The target is the CobE/GbiG C-terminal domain-containing protein from Acetobacteraceae, and the binder is a 65-residue minibinder.

Target sequence: MIVGGLGCRLEASPEAMVEVVKQAIATWGLPHCFAVPPFRARHAAVQAVAQFFSLPVRTVDLLALASAQPRCLTHSERARITMGFGSIAEGCALAALGPQGRLLGARLAGEGVTCAFATRAGRVFSR

Starting binder sequence: MSKKDLKILKKYIRFFRRNWKAYKKNPSKFLSADEFGEILAQFEYEYAALAAAAAADSSSSDSSQ

Predicted structure:
Amino acid sequence: MIVGGLGCRLEASPEAMVEVVKQAIATWGLPHCFAVPPFRARHAAVQAVAQFFSLPVRTVDLLALASAQPRCLTHSERARITMGFGSIAEGCALAALGPQGRLLGARLAGEGVTCAFATRAGRVFSR
Amino acid sequence: MSKKDLKILKKYIRFFRRNWKAYKKNPSKFLSADEFGEILAQFEYEYAALAAAAAADSSSSDSSQ
Repeated sequence: MIVGGLGCRLEASPEAMVEVVKQAIATWGLPHCFAVPPFRARHAAVQAVAQFFSLPVRTVDLLALASAQPRCLTHSERARITMGFGSIAEGCALAALGPQGRLLGARLAGEGVTCAFATRAGRVFSR
Repeated sequence: MSKKDLKILKKYIRFFRRNWKAYKKNPSKFLSADEFGEILAQFEYEYAALAAAAAADSSSSDSSQ
């Protein structure tokens, strides 16, 4: 199961988000769903991605997003000091999968948009 | 763990409360002033709910009658 986390600024264009997701799909394959914070669920860029790819979008709990921040590969310092979250796309992908989630790579970025895919870790701890 | 979750929530509530007045005056490109306030409200709601659940668990520990 692959989850595509999405982040964007207020003024992000739908076209920019679709484009960065195309790049992510070319890199990591097709996700099963997208994951966003609750405050972005109705954003035009997120809706455009869901419509273009015909994939569902889920929201993640803010606590789960906050809890995932230490597991993120990249952080925007400006975002962190301004809004408390330094990694929205990576954090949402990890939050959607829970503690066993693993990023497929660092976020990809476009103009005011980010995208990161995660999957469950392949390790079996009870083997 | 609910104790770890309460600590995370306190950290974020403190951040948002501390910065709320300034944020309303000069919002960034990341969040509207309304979204900033909604995040704070949601963290406060979750903290209250989780703290109430933790208090209930402590009360249930003396059920030997």

Everything here is computed, not measured: the structures are models, and each effect on binding is a call based on how a structure prediction model scored the interface.

Trial 1 combined three mutations in helix 2 of the binder, E35S/F36K/E46D, with the starting design as the reference. Under E35S/F36K/E46D, the interface with the target was predicted to become far weaker. In the reference, binder E35 packed against the target's F39 and formed a salt bridge with its R40, while F36 only grazed T82 and E46 made slight contact with L62 and L63. The variant gave no reliable placement on the target, so its new contacts can't be read. Losing the acidic partner of R40 probably hurt, since serine carries no charge, but the three mutations weren't separated. The starting design remained the reference.

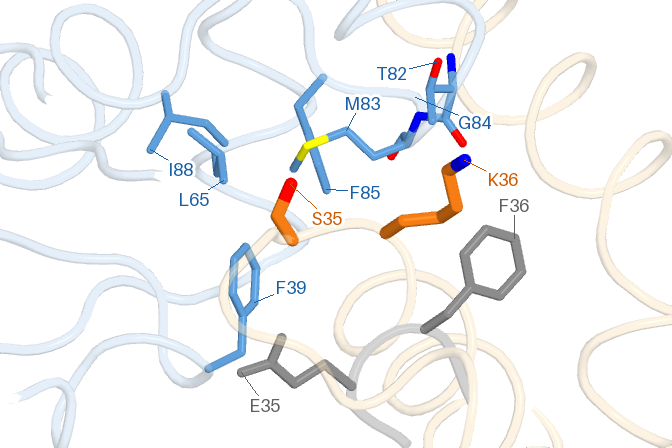
Close-up of E35S and F36K, with the variant laid onto the earlier design's pose: old side chains gray, new ones orange, and target residues including F39, T82 and M83 blue. The close-ups each come from a single predicted structure, whose polar contacts are dashed; the text follows the consensus of the predictions, so the two can differ.

Trial 2 combined F16Y in helix 1 with A33V and E35Q in helix 2. Following F16Y/A33V/E35Q, the target was predicted to be bound better than by the reference. F16 had only brushed the target's M83 and F85; Y16 packed against M83 and its side chain hydrogen-bonded to the M83 backbone. Q35 gave up the salt bridge with R40 but still packed against F39, and its side chain gained a hydrogen bond to the F39 backbone. Residue 33 had no lasting contact with the target before or after. Binder S28, itself unchanged, now packed against T82. The added polar contacts may account for the gain, though the credit can't be divided among the three mutations. This triple variant became the reference.

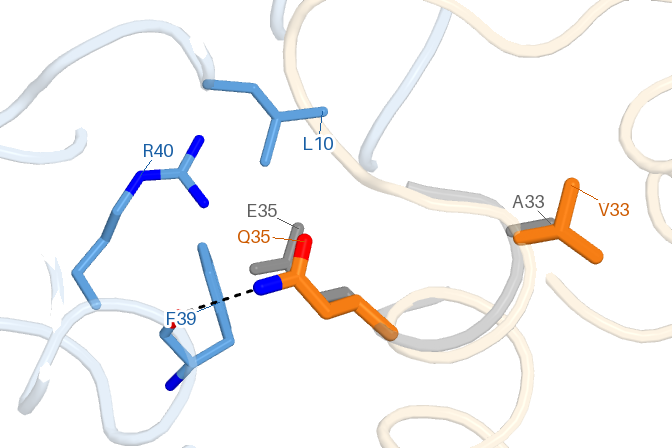
Close-up of E35Q and A33V beside the target's L10, F39 and R40.

Trial 3 paired Y23L, near the end of helix 1, with K29R in the loop between the helices. All told, the Y23L/K29R variant was predicted to bind the target more weakly. Residue 23 grazed the target's T82 as either tyrosine or leucine. K29 had sat close to the target's R9, positive charge near positive charge, while its backbone paired with that of L10. R29 kept the backbone pairing and packed against R9, but the like charges remained. That unrelieved repulsion is a plausible reason for the loss, although Y23L may have contributed. The reference was unchanged.

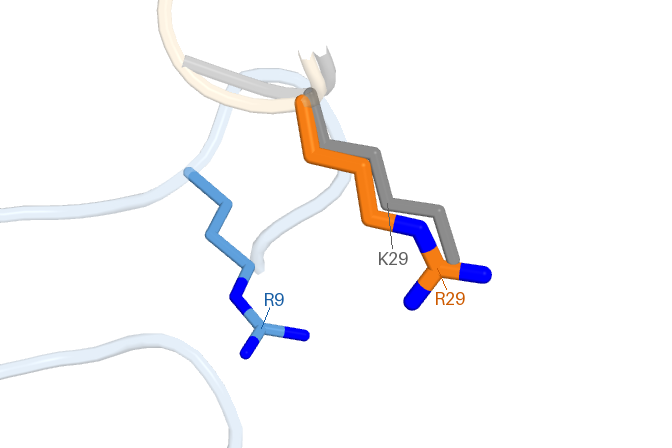
Close-up of K29R beside the target's R9.

Trial 4 joined I8T in helix 1 with F30Y in the loop. Swap in I8T/F30Y and the binder ended up, by prediction, binding about as well as the reference. I8 had packed against the target's L63 and S67; T8 packed against L63 and A66 instead. F30 lay against R9, R78, A79, T82 and M83, with its backbone hydrogen-bonded to R40, and Y30 kept every one of those contacts. Tyrosine is also a large aromatic residue, which probably explains why it fit the same site. The reference stayed in place.

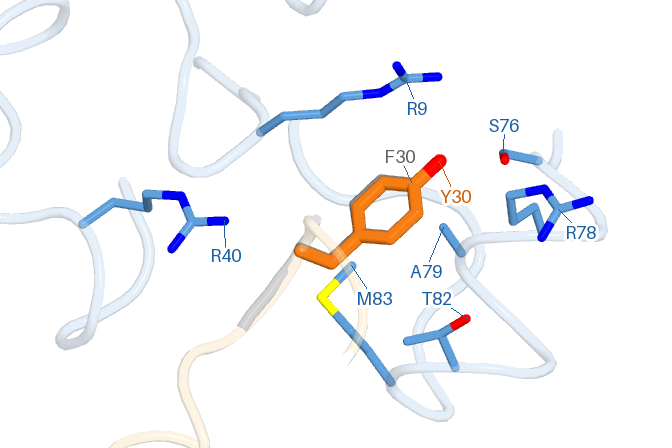
Close-up of F30Y among target residues including R9, R40, R78, T82 and M83.

Trial 5 tested one mutation, K29E, in the loop. What was modeled in this case was K29E, and it appeared to enhance predicted binding to the target. The backbone pairing with the target's L10 was retained, but the side chain changed its role: where K29 had placed a positive charge near R9, E29 packed against R9 and R78 and formed a salt bridge with R78. An acidic side chain is a natural match for two arginines, and here the effect belongs to a single mutation. K29E was carried forward into the new reference.

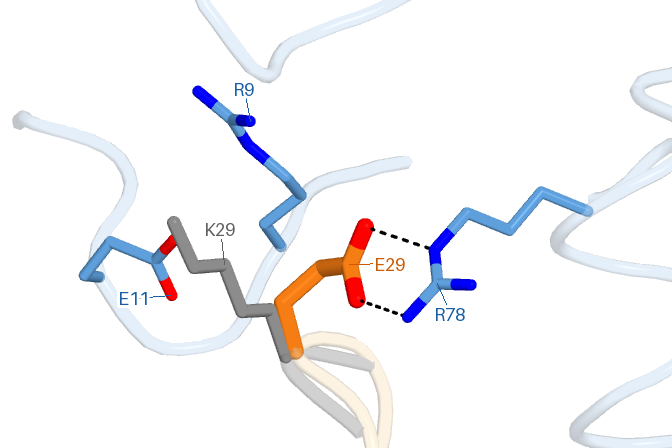
Close-up of K29E beside the target's R9, E11 and R78.

Trial 6 returned to the same position with E29T. Under E29T, the interface with the target was predicted to become weaker. T29 hydrogen-bonded to the target's R9 and kept the backbone pairing with L10, but the salt bridge with R78 and the packing against both arginines were gone. A neutral, shorter side chain probably couldn't replace the charge attraction. E29 stayed in the reference.

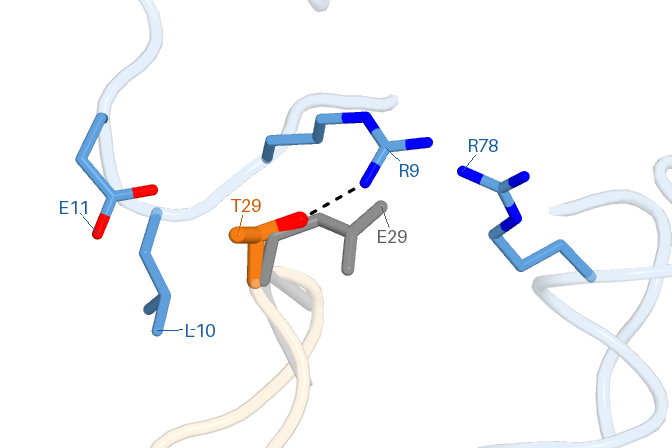
Close-up of E29T beside the target's R9, L10, E11 and R78.

Trial 7 tested F30W in the loop. Following F30W, the target was predicted to be bound about as well as by the reference. W30 reproduced the contacts of F30, packing against the target's R9, R78, A79 and M83 with its backbone hydrogen-bonded to R40. Elsewhere, binder Y12 lost its packing and its hydrogen bond to G84, and F15 no longer packed against T82. The site seems to accept a larger aromatic ring, with no net gain from the extra size. The reference didn't change.

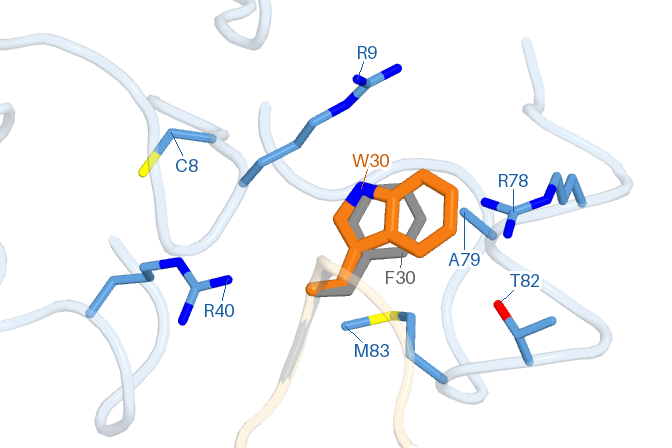
Close-up of F30W among target residues including R9, R40, R78, A79 and M83.

Trial 8 tested Y16N in helix 1. All told, the Y16N variant was predicted to bind the target far more weakly. Y16 had packed against the target's M83 and hydrogen-bonded to its backbone; N16 merely skimmed it. Nearby, binder N19 gained hydrogen bonds to the backbones of I81 and T82, but these evidently didn't compensate. Asparagine is polar but small and has no aromatic ring, so the lost packing against M83 is a likely cause. Y16 was kept.

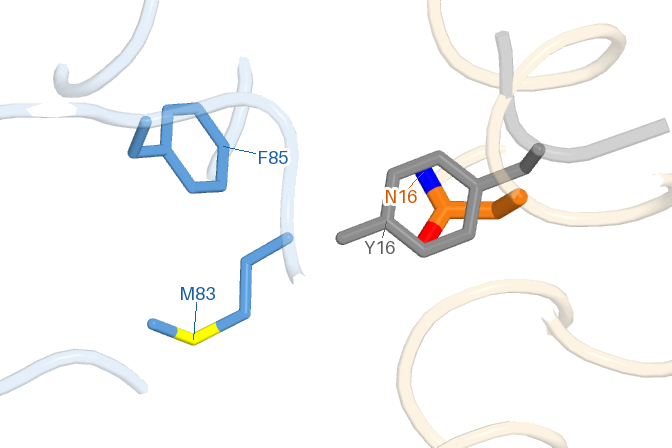
Close-up of Y16N beside the target's M83 and F85.

Trial 9 tested E29R in the loop. Swap in E29R and the binder ended up, by prediction, a weaker one. The salt bridge with the target's R78 and the packing against R9 and R78 disappeared, leaving the backbone pairing with L10 and a positive charge close to R9. Charge repulsion is again the likely reason, and E29 remained in the reference.

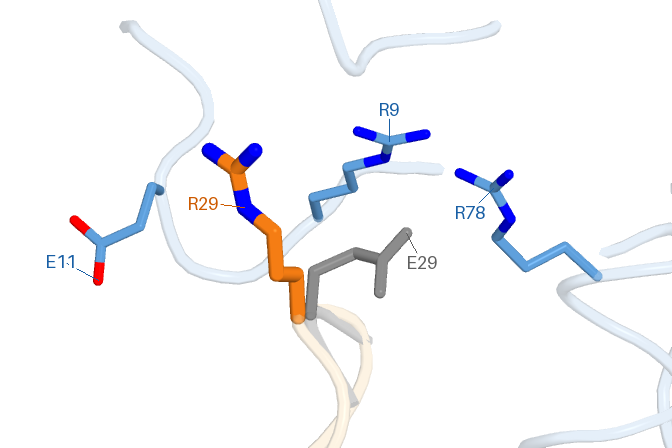
Close-up of E29R beside the target's R9, E11 and R78.

Trial 10 combined F15K in helix 1 with F36L in helix 2. What was modeled in this case was F15K/F36L, and it appeared to impair predicted binding to the target severely. F15 had packed against the target's I81, T82, M83 and G84. K15 packed only against G84, though its side chain hydrogen-bonded to the I81 backbone. F36 had just grazed T82, and L36 made no lasting contact. Replacing a greasy aromatic with a charged chain probably cost the packing at position 15, though F36L came along with it. The reference stood.

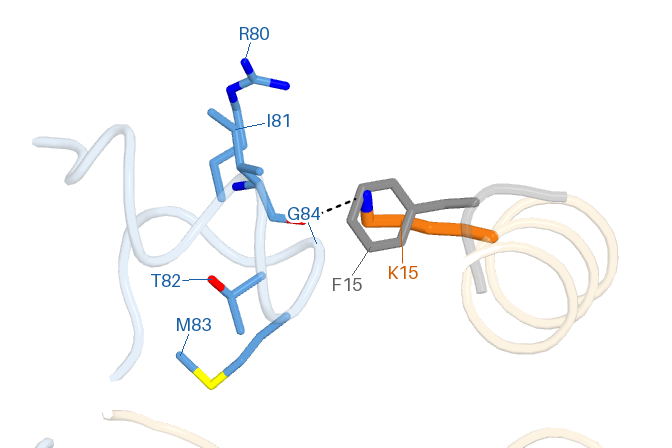
Close-up of F15K beside the target's R80, I81, T82, M83 and G84.

Trial 11 combined F15Q in helix 1, F30I in the loop and F43W in helix 2. Under F15Q/F30I/F43W, the interface with the target was predicted to become far weaker. Q15 retained only a light touch on the target's G84. I30 still packed against R78, A79, T82 and M83 and kept its backbone hydrogen bond to R40, but lost R9. W43 held the contacts F43 had made with L62 and F85 and added L63. The loss of aromatic packing at position 15 is the most visible change, but the trial can't assign blame. The reference was retained.

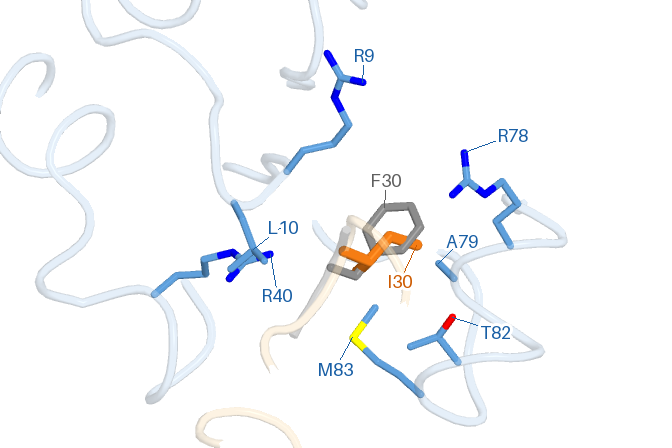
Close-up of F30I among target residues including R9, R40, R78, T82 and M83.

Trial 12 combined L31W in the loop with Q35L in helix 2. Following L31W/Q35L, the target was predicted to be bound far worse than by the reference. L31 had packed against the target's F39 and M83; W31 left F39 and packed against T82 and M83. L35 still packed against F39 but, being nonpolar, lost the side-chain hydrogen bond to its backbone. Either change may have mattered, and neither was tested alone. The reference held.

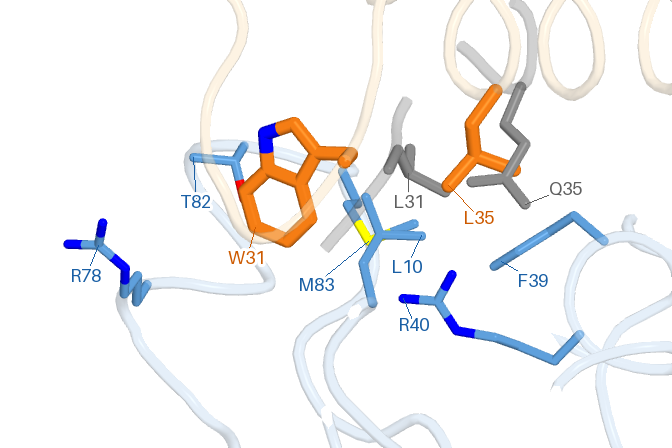
Close-up of L31W and Q35L among target residues including L10, F39, R40, T82 and M83.

Trial 13 combined Y23H in helix 1 with E29D and F30I in the loop. All told, the Y23H/E29D/F30I variant was predicted to bind the target far more weakly. D29 formed salt bridges with both R9 and R78 of the target, so lost charge pairing doesn't explain the result. H23 lost the light contact with T82, and I30 no longer packed against R9 or A79. The smaller, non-aromatic side chain at position 30 may be part of the cause, but the three mutations remain entangled. The reference was unchanged.

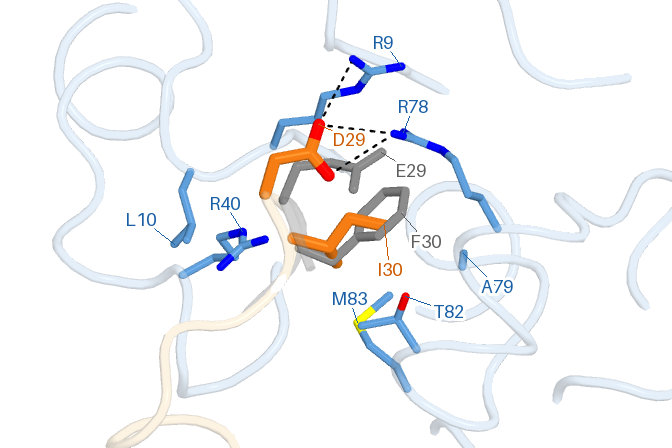
Close-up of F30I and E29D among target residues including R9, L10, R40, R78 and M83.

Trial 14 tested S32W in the loop. Swap in S32W and the binder ended up, by prediction, a far weaker one. S32 had only touched the target's L10, whereas W32 packed against R9, R78, T82 and M83. The whole binder shifted in the model, and E29 lost its packing against R9. The bulky tryptophan probably displaced contacts that were already working, so more contact at one position didn't mean better binding. S32 stayed.

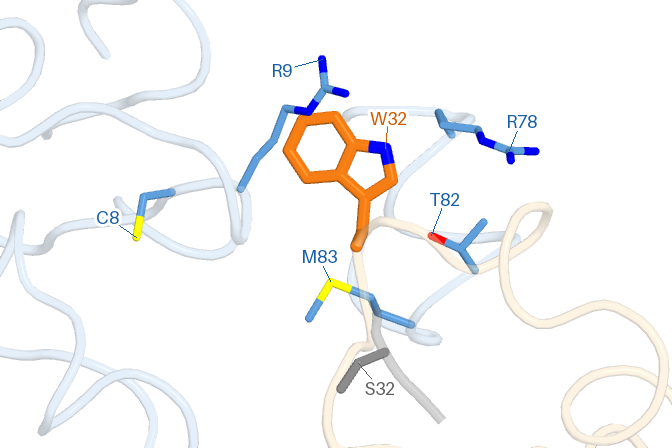
Close-up of S32W, with the old binder laid onto the new pose, beside the target's C8, R9, R78, T82 and M83.

Trial 15 paired M1S, at the binder's start, with I39N in helix 2. What was modeled in this case was M1S/I39N, and it appeared to enhance predicted binding to the target. Residue 1 had no lasting contact in either version, and N39 packed against the target's F39 and L62 just as I39 had. Binder S28 gained a hydrogen bond to T82. These contacts don't clearly explain the improvement, nor do they show which mutation mattered. The pair was carried forward as the new reference.

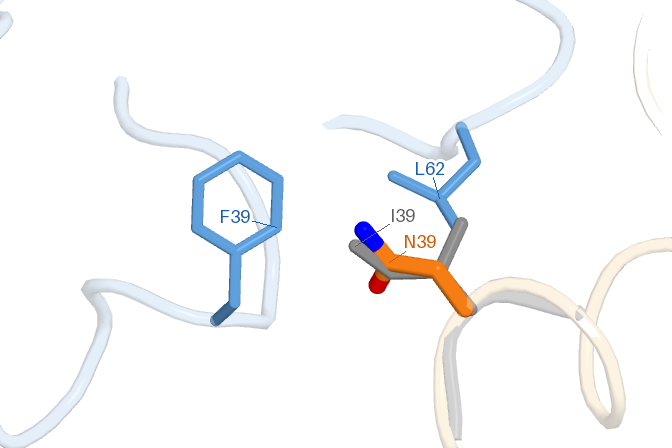
Close-up of I39N beside the target's F39 and L62.

Trial 16 tested Y12M in helix 1. Under Y12M, the interface with the target was predicted to become neither stronger nor weaker. M12 kept the packing against the target's A66, G84 and F85 but lost the side-chain hydrogen bond to the G84 backbone. Methionine is also large and nonpolar enough to fill the site, which suggests that packing matters more here than that hydrogen bond. The reference stayed as it was.

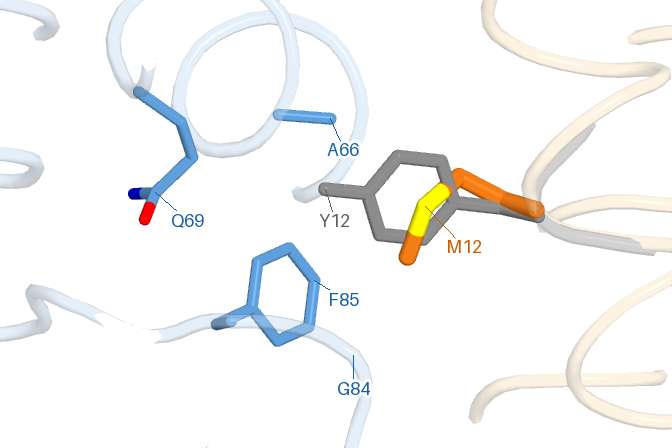
Close-up of Y12M beside the target's A66, Q69, G84 and F85.

The best design overall is therefore the one from trial 15, which carries M1S, F16Y, K29E, A33V, E35Q and I39N relative to the start and is predicted to bind far more strongly.

Best binder sequence: SSKKDLKILKKYIRFYRRNWKAYKKNPSEFLSVDQFGENLAQFEYEYAALAAAAAADSSSSDSSQ

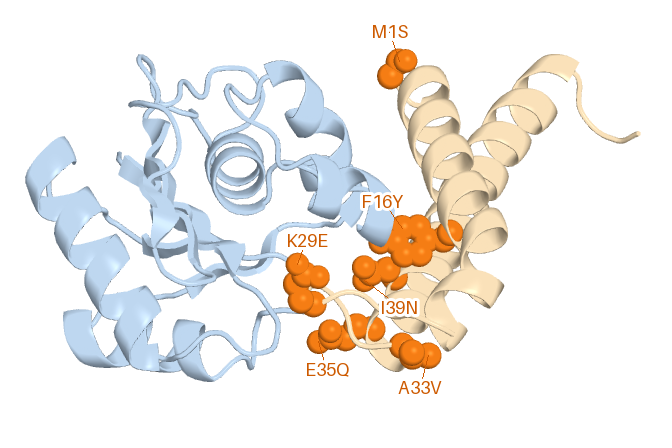
The whole final complex, with the target pale blue, the binder pale orange, and the side chains that differ from the start shown as orange spheres.

What this target seems to want is a binder that pairs greasy and aromatic packing with a well-placed negative charge. The clearest lesson is at position 29, beside the target's R9 and R78. The predictions favor glutamate there: lysine, threonine and arginine each did worse in single-mutation comparisons. Aspartate appeared only in a poor triple variant, so it remains unresolved.

Along helix 1, position 16 favors tyrosine, which can both pack against M83 and hydrogen-bond to its backbone. Asparagine was much worse on its own, while the advantage over phenylalanine was seen only alongside other mutations. Position 15 appears to need a large aromatic against I81 to G84, since lysine and glutamine both appeared in far weaker variants, though never alone. Position 12 accepts tyrosine or methionine, so bulk seems to be enough.

In the loop, position 30 tolerates phenylalanine, tyrosine or tryptophan against R9, R78 and M83; isoleucine appeared only in poor combinations and is best treated with caution. Position 32 should stay small, because tryptophan there shifted the whole binder. On helix 2, glutamine at position 35 suits F39 and its backbone, though its benefit was never isolated. Asparagine at position 39 is compatible with F39 and L62, but its own contribution is likewise unknown.

The predictions advise against positive charge near R9 and R78, against giving up aromatic packing around M83, and against adding bulk where the fit is already close.